Refining a minibinder against a Fido domain-containing protein

The target was a Fido domain-containing protein, or possibly one domain of it, with this sequence: MYAYLSEDTNFTKAEIRWAIDQCQRQGEPANAVLPFLEGWEYARQNFTEPNKKKMLGGLSDQISYLSMIVTDGRHLMSKPYRVTPVVFANGNVGTSPAHIPRTIYQLCQSGLFTEDIHAFLIEYLKIHPLEDGNGRVANILLNRQNVQAMNERTGFIYDNPKEEGWIDRAS

The starting design was an 82-residue minibinder: MEEKIFRILEEIREKPENAEVLFDELKQTLKKNRKEFSLEFVREALSRLNEVEEELGITDDEVLMKFVNARFYLMYLEYRLR

The predicted pose of the binder on its target:
């Protein structure tokens, strides 16, 4: 589980406050904070050249591994995606479960992750690929791209990107 | 060295007003002596650390940061020793 931790792993007050506030916003209990921070450390150490490795080299595989970490193992690499349909509060419907693997793969091959993280995450959240943790995963990815651009471990973005009339939480 | 680690954890329980400094001392002591610990010891230390956190009910951001970073160092050691 902890293959991404090193002797140099260390969190700032800003990172810990962000993790606590993000879990609270998403209605998670206090014990979700440590898995969230594990996910953050994983994201910081990975997502560089996502398609170079056979194991966890592709972007979609890295996101699935992140979702397993953030949910403390409730999502597995062998079955990472939801099998139930989802309807958002605004009446829009998430991607059919049968189509999630192909649709996530296509999104990950689009180049948007590096070119326009906001556009990437809007599409990711419309797909809504997980049974749980979509918001936490999206927020970690948003901030991973933001922090890398700013070279700082502060100034976290709390809200995920949204389009008008779309809500990133299923009802 | 194991006795020293357990002594630090006990001291946090006895003098919670010193928790920030003692959690930092815990991490630094673990890091300086990282090759001296068994898997069984690391797992026991994690268990005791969790008990200490539950008893303190940490609310101060500086104390929380030191606790989290000490805990993550023990998690790293456990992984390395598996």

The binder laid its fourth helix across a site made of a target loop and neighboring helices. There the target offered a hydrophobic patch, including Leu5, Phe11, Ile16, Leu34 and Leu37, along with polar Asn10 and charged Glu7, Lys13, Arg17 and Glu38. Every verdict on binding below, like every structure, came from computation rather than measurement.

Each variant carried two mutations in the parent sequence, meaning the best binder design up to that point, so each outcome belonged to the pair.

The first variant changed aspartate 61 to glutamine and methionine 75 to tyrosine, and it ranked far worse than the parent sequence. Binder Asp61 had formed a salt bridge with target Arg17, which neutral glutamine only grazed. Binder Met75 had rested against target Tyr2, Leu5 and Glu38, whereas the stiffer tyrosine kept only Leu5. Lost charge pairing and lost packing may both have contributed.

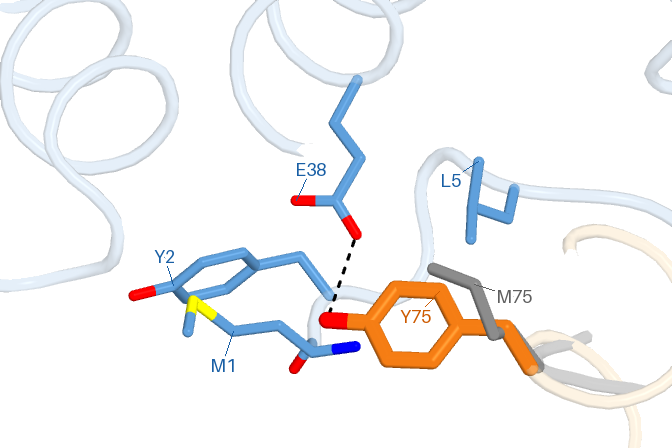
Methionine 75 to tyrosine, with the old side chain in gray, the new one in orange, and target Met1, Tyr2, Leu5 and Glu38 in blue. The close-ups each come from a single predicted structure, whose polar contacts are dashed; the text follows the consensus of the predictions, so the two can differ.

Mutating glutamate 62 to isoleucine and phenylalanine 72 to tryptophan was predicted to destabilize the complex greatly. Isoleucine still touched target Lys13 but could not keep the salt bridge to it. Binder Phe72 had sat among target Leu5, Phe11, Leu34, Leu37 and Glu38. Tryptophan gave up Leu34 and Leu37 for the target's more polar Tyr4, Thr9 and Glu41, suggesting that the larger ring fitted the hydrophobic patch poorly.

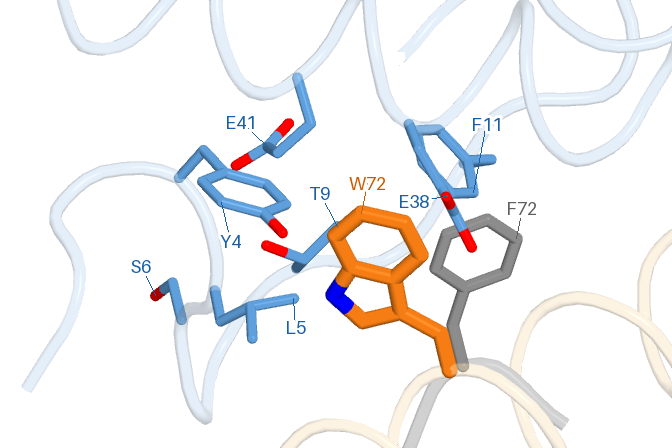
Phenylalanine 72 to tryptophan, among target Tyr4, Leu5, Thr9, Phe11, Glu38 and Glu41.

Next came phenylalanine 72 to tyrosine with methionine 75 to isoleucine, which underperformed by a wide margin in silico. Tyrosine adds just a hydroxyl, yet the ring lost target Leu37 and picked up Thr9. Isoleucine, shorter than methionine and branched near the backbone, reached target Tyr2 but no longer Leu5 or Glu38.

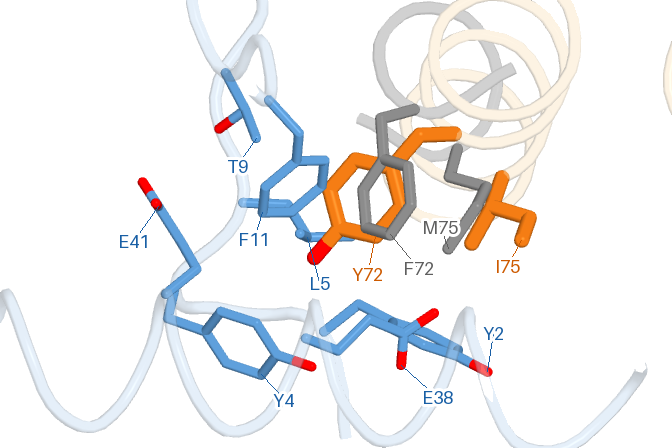
Phenylalanine 72 to tyrosine and methionine 75 to isoleucine, near target Tyr2, Leu5, Thr9, Phe11 and Glu38.

The pairing of arginine 71 to tyrosine with phenylalanine 72 to leucine was computed to be highly unfavorable. Both original side chains had leaned on target Leu34. A leucine might underfill the space occupied by the phenyl ring, but the variant could not be placed reliably on the target, so its contacts offered no explanation.

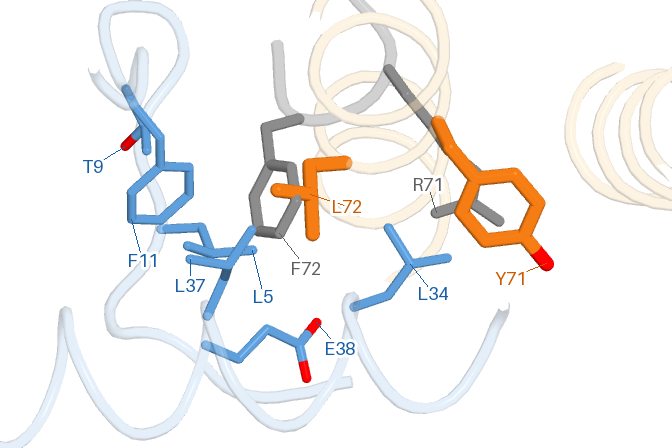
Phenylalanine 72 to leucine and arginine 71 to tyrosine, with target Leu5, Phe11, Leu34, Leu37 and Glu38.

Changing leucine 64 to glutamate and tyrosine 73 to arginine was expected to reduce affinity sharply. In the parent sequence, Leu64 lay against target Ile16 and Tyr73 against target Glu7. Arginine might seem a natural partner for Glu7, but no trustworthy binding arrangement emerged. One possible reason is the cost of putting a carboxylate beside the target's nonpolar Ile16.

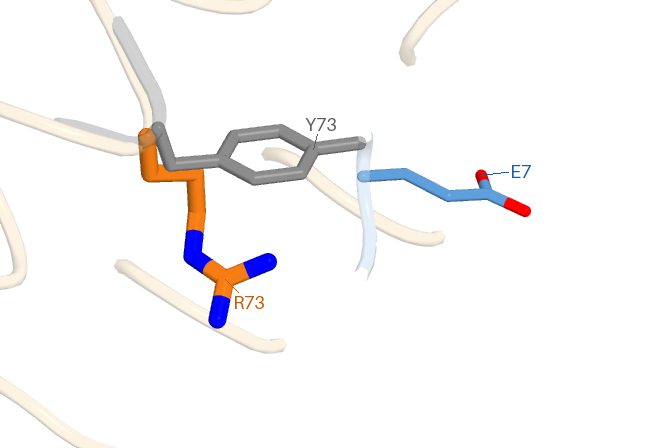
Tyrosine 73 to arginine beside target Glu7, with the variant overlaid on the parent's pose.

A variant with methionine 65 to threonine and tyrosine 79 to arginine outperformed the parent sequence in silico. Binder Met65 had spread over target Thr12, Lys13 and Ile16, while the compact threonine kept only Ile16. Binder Tyr79 had covered target Tyr2 and Ala3, and arginine merely brushed target Met1, Tyr4 and Leu5. Elsewhere, binder Asp61 gained packing against target Lys13, and binder Met75 lost target Tyr2. These contacts did not readily explain the gain. Both mutations were carried into the new parent sequence.

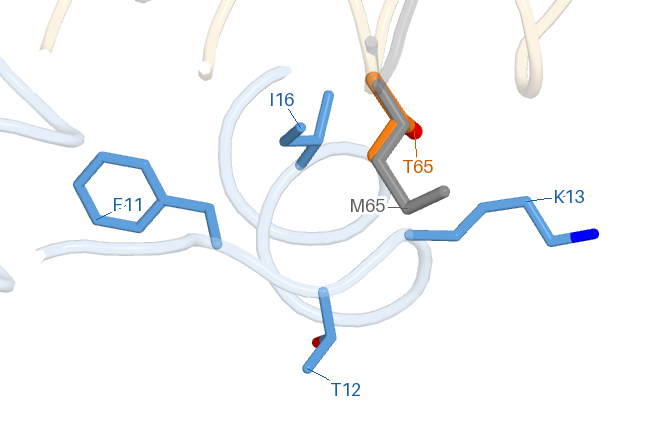
Methionine 65 to threonine, next to target Phe11, Thr12, Lys13 and Ile16.

Mutating leucine 64 to tyrosine and arginine 71 to histidine was predicted to stabilize the complex. Leucine had touched only target Ile16, but tyrosine extended to Ile20 and Val33 as well. Histidine preserved the contact with target Leu34. Nearby, binder Phe67 picked up target Leu34, binder Val68 target Leu37, and binder Phe72 target Thr9. Broader coverage of hydrophobic surface is a plausible reason for the improvement, though the two mutations could not be separated. This variant became the parent sequence, and in its model binder Arg79 also engaged target Tyr4, Leu5 and Glu38.

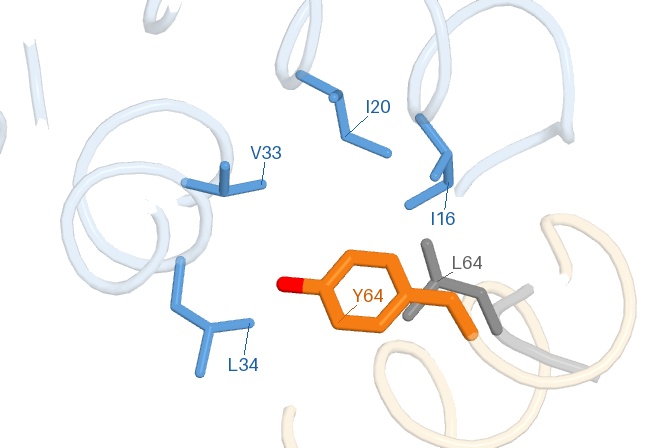
Leucine 64 to tyrosine, with target Ile16, Ile20, Val33 and Leu34.

On that background, valine 68 to leucine together with arginine 79 to glutamine ranked far worse. Binder Val68 had nestled among target Phe11, Ile16, Leu34 and Leu37. Leucine, although larger, held only Ile16 and Leu34, a reminder that added bulk need not add packing. Glutamine made a hydrogen bond to the backbone of target Leu5, but it lacked arginine's hydrogen bond to target Tyr4 and salt bridge with Glu38.

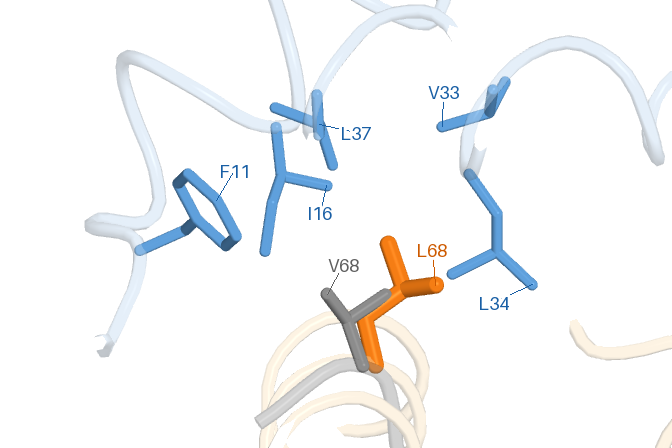
Valine 68 to leucine, among target Phe11, Ile16, Val33, Leu34 and Leu37.

The combination of lysine 31 to glutamate and threonine 65 to isoleucine was computed to be unfavorable. Binder Lys31 had only skimmed target Glu7, and glutamate found no lasting partner. Isoleucine added target Lys13 to the Ile16 contact, but binder Asp61 and Glu62 stopped packing against that lysine, and binder Lys27 lost its hydrogen bond to target Asn10. A side chain larger than threonine may compete with its neighbors here.

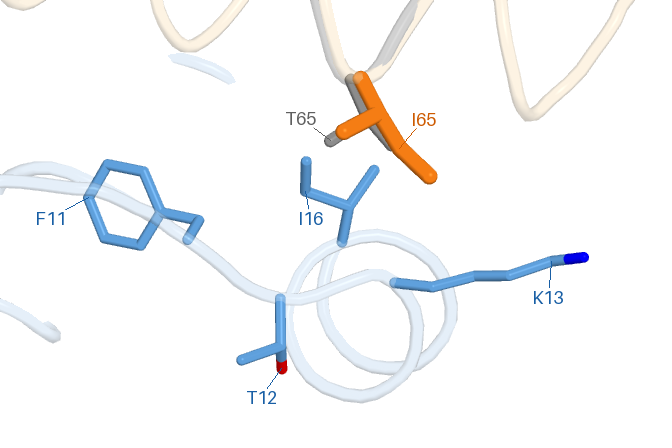
Threonine 65 to isoleucine, next to target Phe11, Thr12, Lys13 and Ile16.

With lysine 27 to arginine and valine 68 to isoleucine, the design underperformed in silico. The hydrogen bond from binder position 27 moved from target Asn10 to the backbone of Thr9. Isoleucine retained all of valine's partners, while target Leu34 lost binder Phe67 and gained binder Phe72. Such modest rearrangements did not single out a cause.

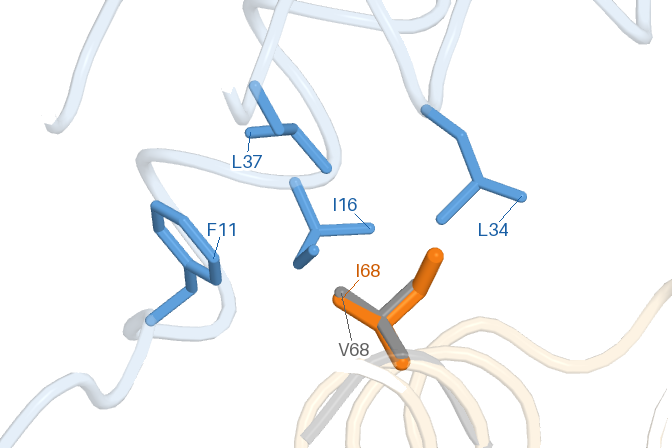
Valine 68 to isoleucine, with target Phe11, Ile16, Leu34 and Leu37.

Changing glutamate 62 to arginine and tyrosine 64 to leucine was expected to reduce affinity substantially. The first mutation replaced a salt bridge to target Lys13 with a like charge that hardly met it. Leucine kept target Ile16 and Ile20 but fell short of Val33, and binder Tyr76 also lost target Leu5. Charge repulsion and reduced hydrophobic coverage could each have played a part.

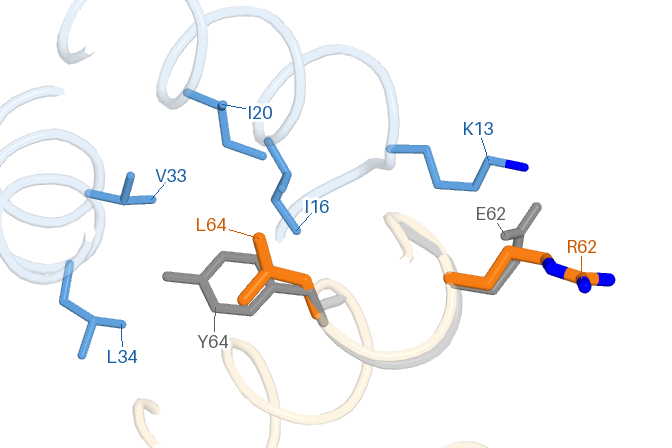
Tyrosine 64 to leucine and glutamate 62 to arginine, near target Lys13, Ile16, Ile20 and Val33.

Another variant combined lysine 31 to glutamate with arginine 79 to valine, and it ranked far below the parent sequence. Its position on the target was too uncertain for contacts to be read. On chemical grounds, valine could supply neither the hydrogen bond to target Tyr4 nor the salt bridge with target Glu38, and the new glutamate may have been repelled by target Glu7.

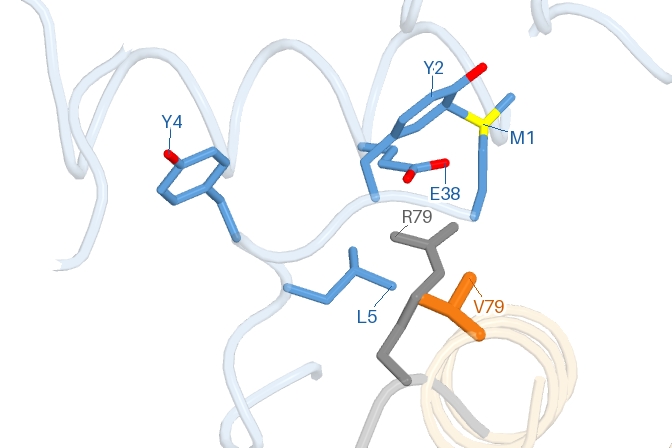
Arginine 79 to valine, with target Met1, Tyr2, Tyr4, Leu5 and Glu38.

Glutamate 62 to arginine, paired with tyrosine 76 to leucine, was predicted to destabilize the complex severely. Arginine again made little contact with target Lys13. Binder Tyr76 had lain along target Leu5, Ser6 and Glu7, and leucine dropped Ser6. New polar contacts appeared, including a salt bridge from binder Lys31 to target Asp8, but binder Tyr64, Phe67 and Val68 lost target Val33, Leu34 and Phe11, respectively. The additions apparently did not make up for the losses.

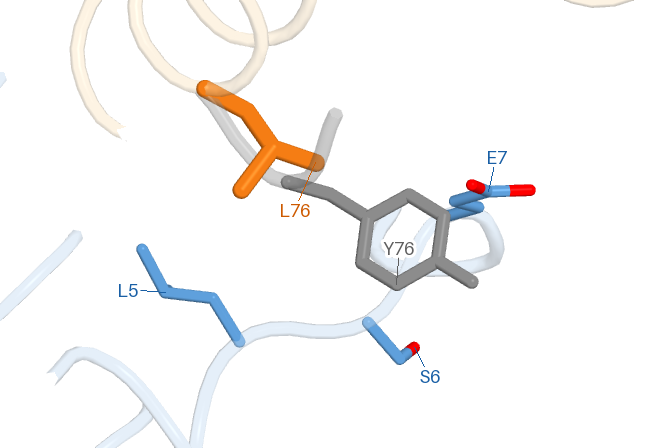
Tyrosine 76 to leucine, alongside target Leu5, Ser6 and Glu7.

Mutating threonine 65 to glutamate and asparagine 69 to isoleucine was computed to be strongly unfavorable. Binder Asn69 had made hydrogen bonds to target Asn10 and the backbone of Phe11, which an isoleucine side chain cannot do. The binder settled into a different pose, with its Ile69 on target Leu5 and its Glu65 paired with target Arg17, where threonine had touched Ile16. The asparagine may have helped hold the helix in register, or the new charge may have drawn it away.

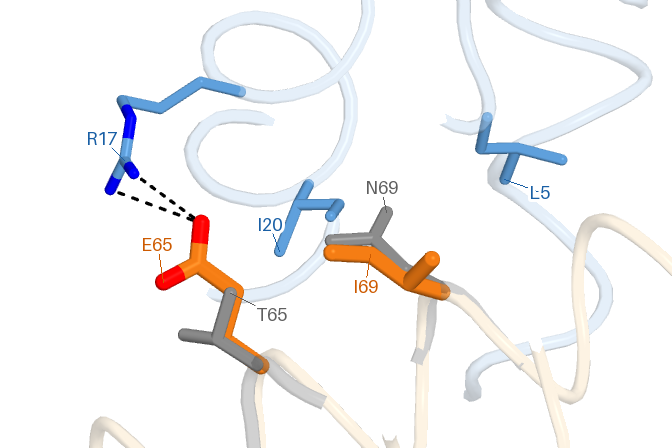
Asparagine 69 to isoleucine and threonine 65 to glutamate, with target Leu5, Arg17 and Ile20 and the parent binder overlaid on the variant's pose.

The variant carrying glutamate 62 to proline and arginine 79 to histidine underperformed heavily in silico. The salt bridges to target Lys13 and Glu38 both disappeared, as did the hydrogen bond to target Tyr4. Proline scarcely reached Lys13, and histidine made only glancing contact with target Tyr2 and Leu5. The helix thus seemed to have loosened its hold at both ends.

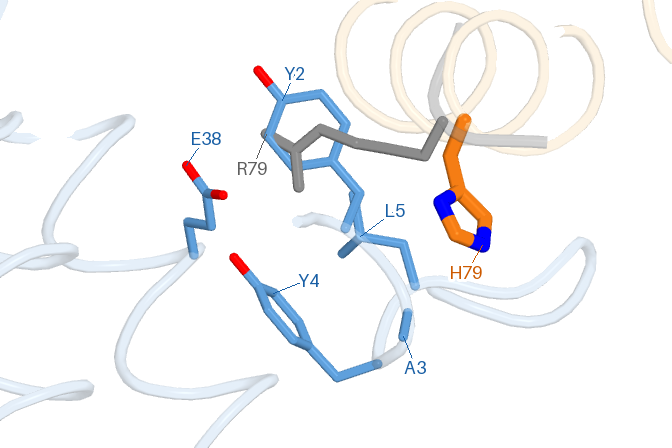
Arginine 79 to histidine, near target Tyr2, Ala3, Tyr4, Leu5 and Glu38.

Phenylalanine 72 to isoleucine with methionine 75 to tryptophan ranked much worse than the parent sequence. Isoleucine held target Leu5 and Phe11 but let go of Thr9, Leu37 and Glu38. Tryptophan left target Leu5 and lay against Leu34, Pro35 and Glu38. Binder Tyr64, Phe67 and Val68 also shed hydrophobic contacts, suggesting that redistributing bulk disturbed the fit along the helix.

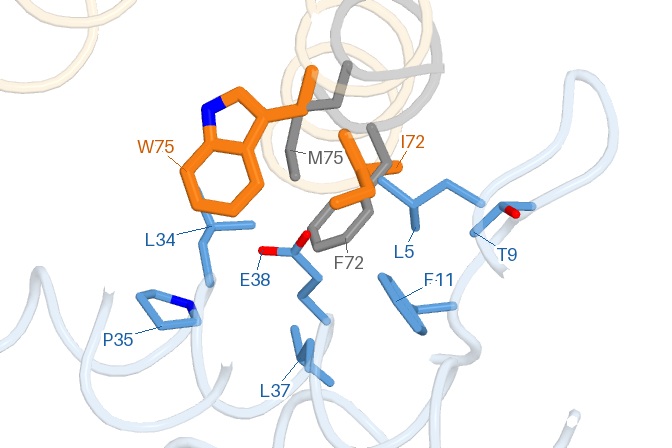
Phenylalanine 72 to isoleucine and methionine 75 to tryptophan, among target Leu5, Phe11, Leu34, Pro35, Leu37 and Glu38.

The best design overall combined methionine 65 to threonine, tyrosine 79 to arginine, leucine 64 to tyrosine and arginine 71 to histidine. It ranked far better than the starting design, and its interface was predicted with confidence.

Its sequence was: MEEKIFRILEEIREKPENAEVLFDELKQTLKKNRKEFSLEFVREALSRLNEVEEELGITDDEVYTKFVNAHFYLMYLERRLR

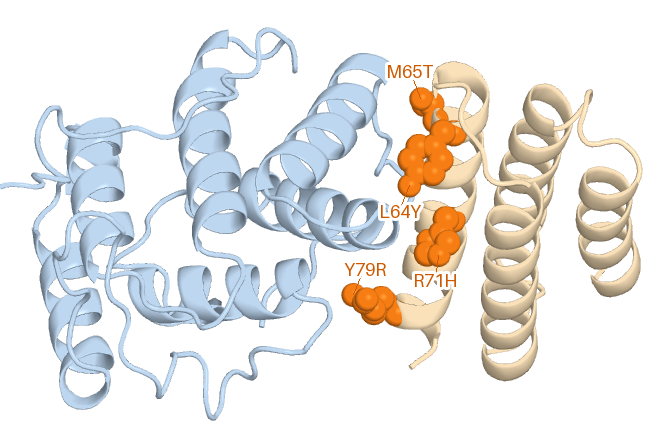
The whole final complex, with the target in pale blue, the binder in pale orange and the side chains that differ from the start as orange spheres.

For this target, the predictions favored a helix with a closely fitted hydrophobic face. On the binder, that meant a phenyl ring at 72 against target Leu5, Phe11 and Leu37, a compact valine at 68, and a long aromatic side chain at 64 spanning target Ile16, Ile20 and Val33. Around these, the favored binder had a small threonine at 65, Phe67 and His71 against target Leu34, a flexible methionine at 75, and tyrosines at 73 and 76 along the target loop.

The predictions also favored matching polar groups around that face: acidic binder residues at 61 and 62 for target Arg17 and Lys13, binder Asn69 and Lys27 for hydrogen bonds to target Asn10, and binder arginines at 34 and 79 for target Glu7 and Glu38. Since mutations always came in pairs, each preference remained an inference. With that caution, the computed results argued against replacing binder Phe72 or Met75, enlarging Val68, removing the charges at 61, 62 or 79, placing glutamate at 31, 64 or 65, or giving up the hydrogen bonds of Asn69.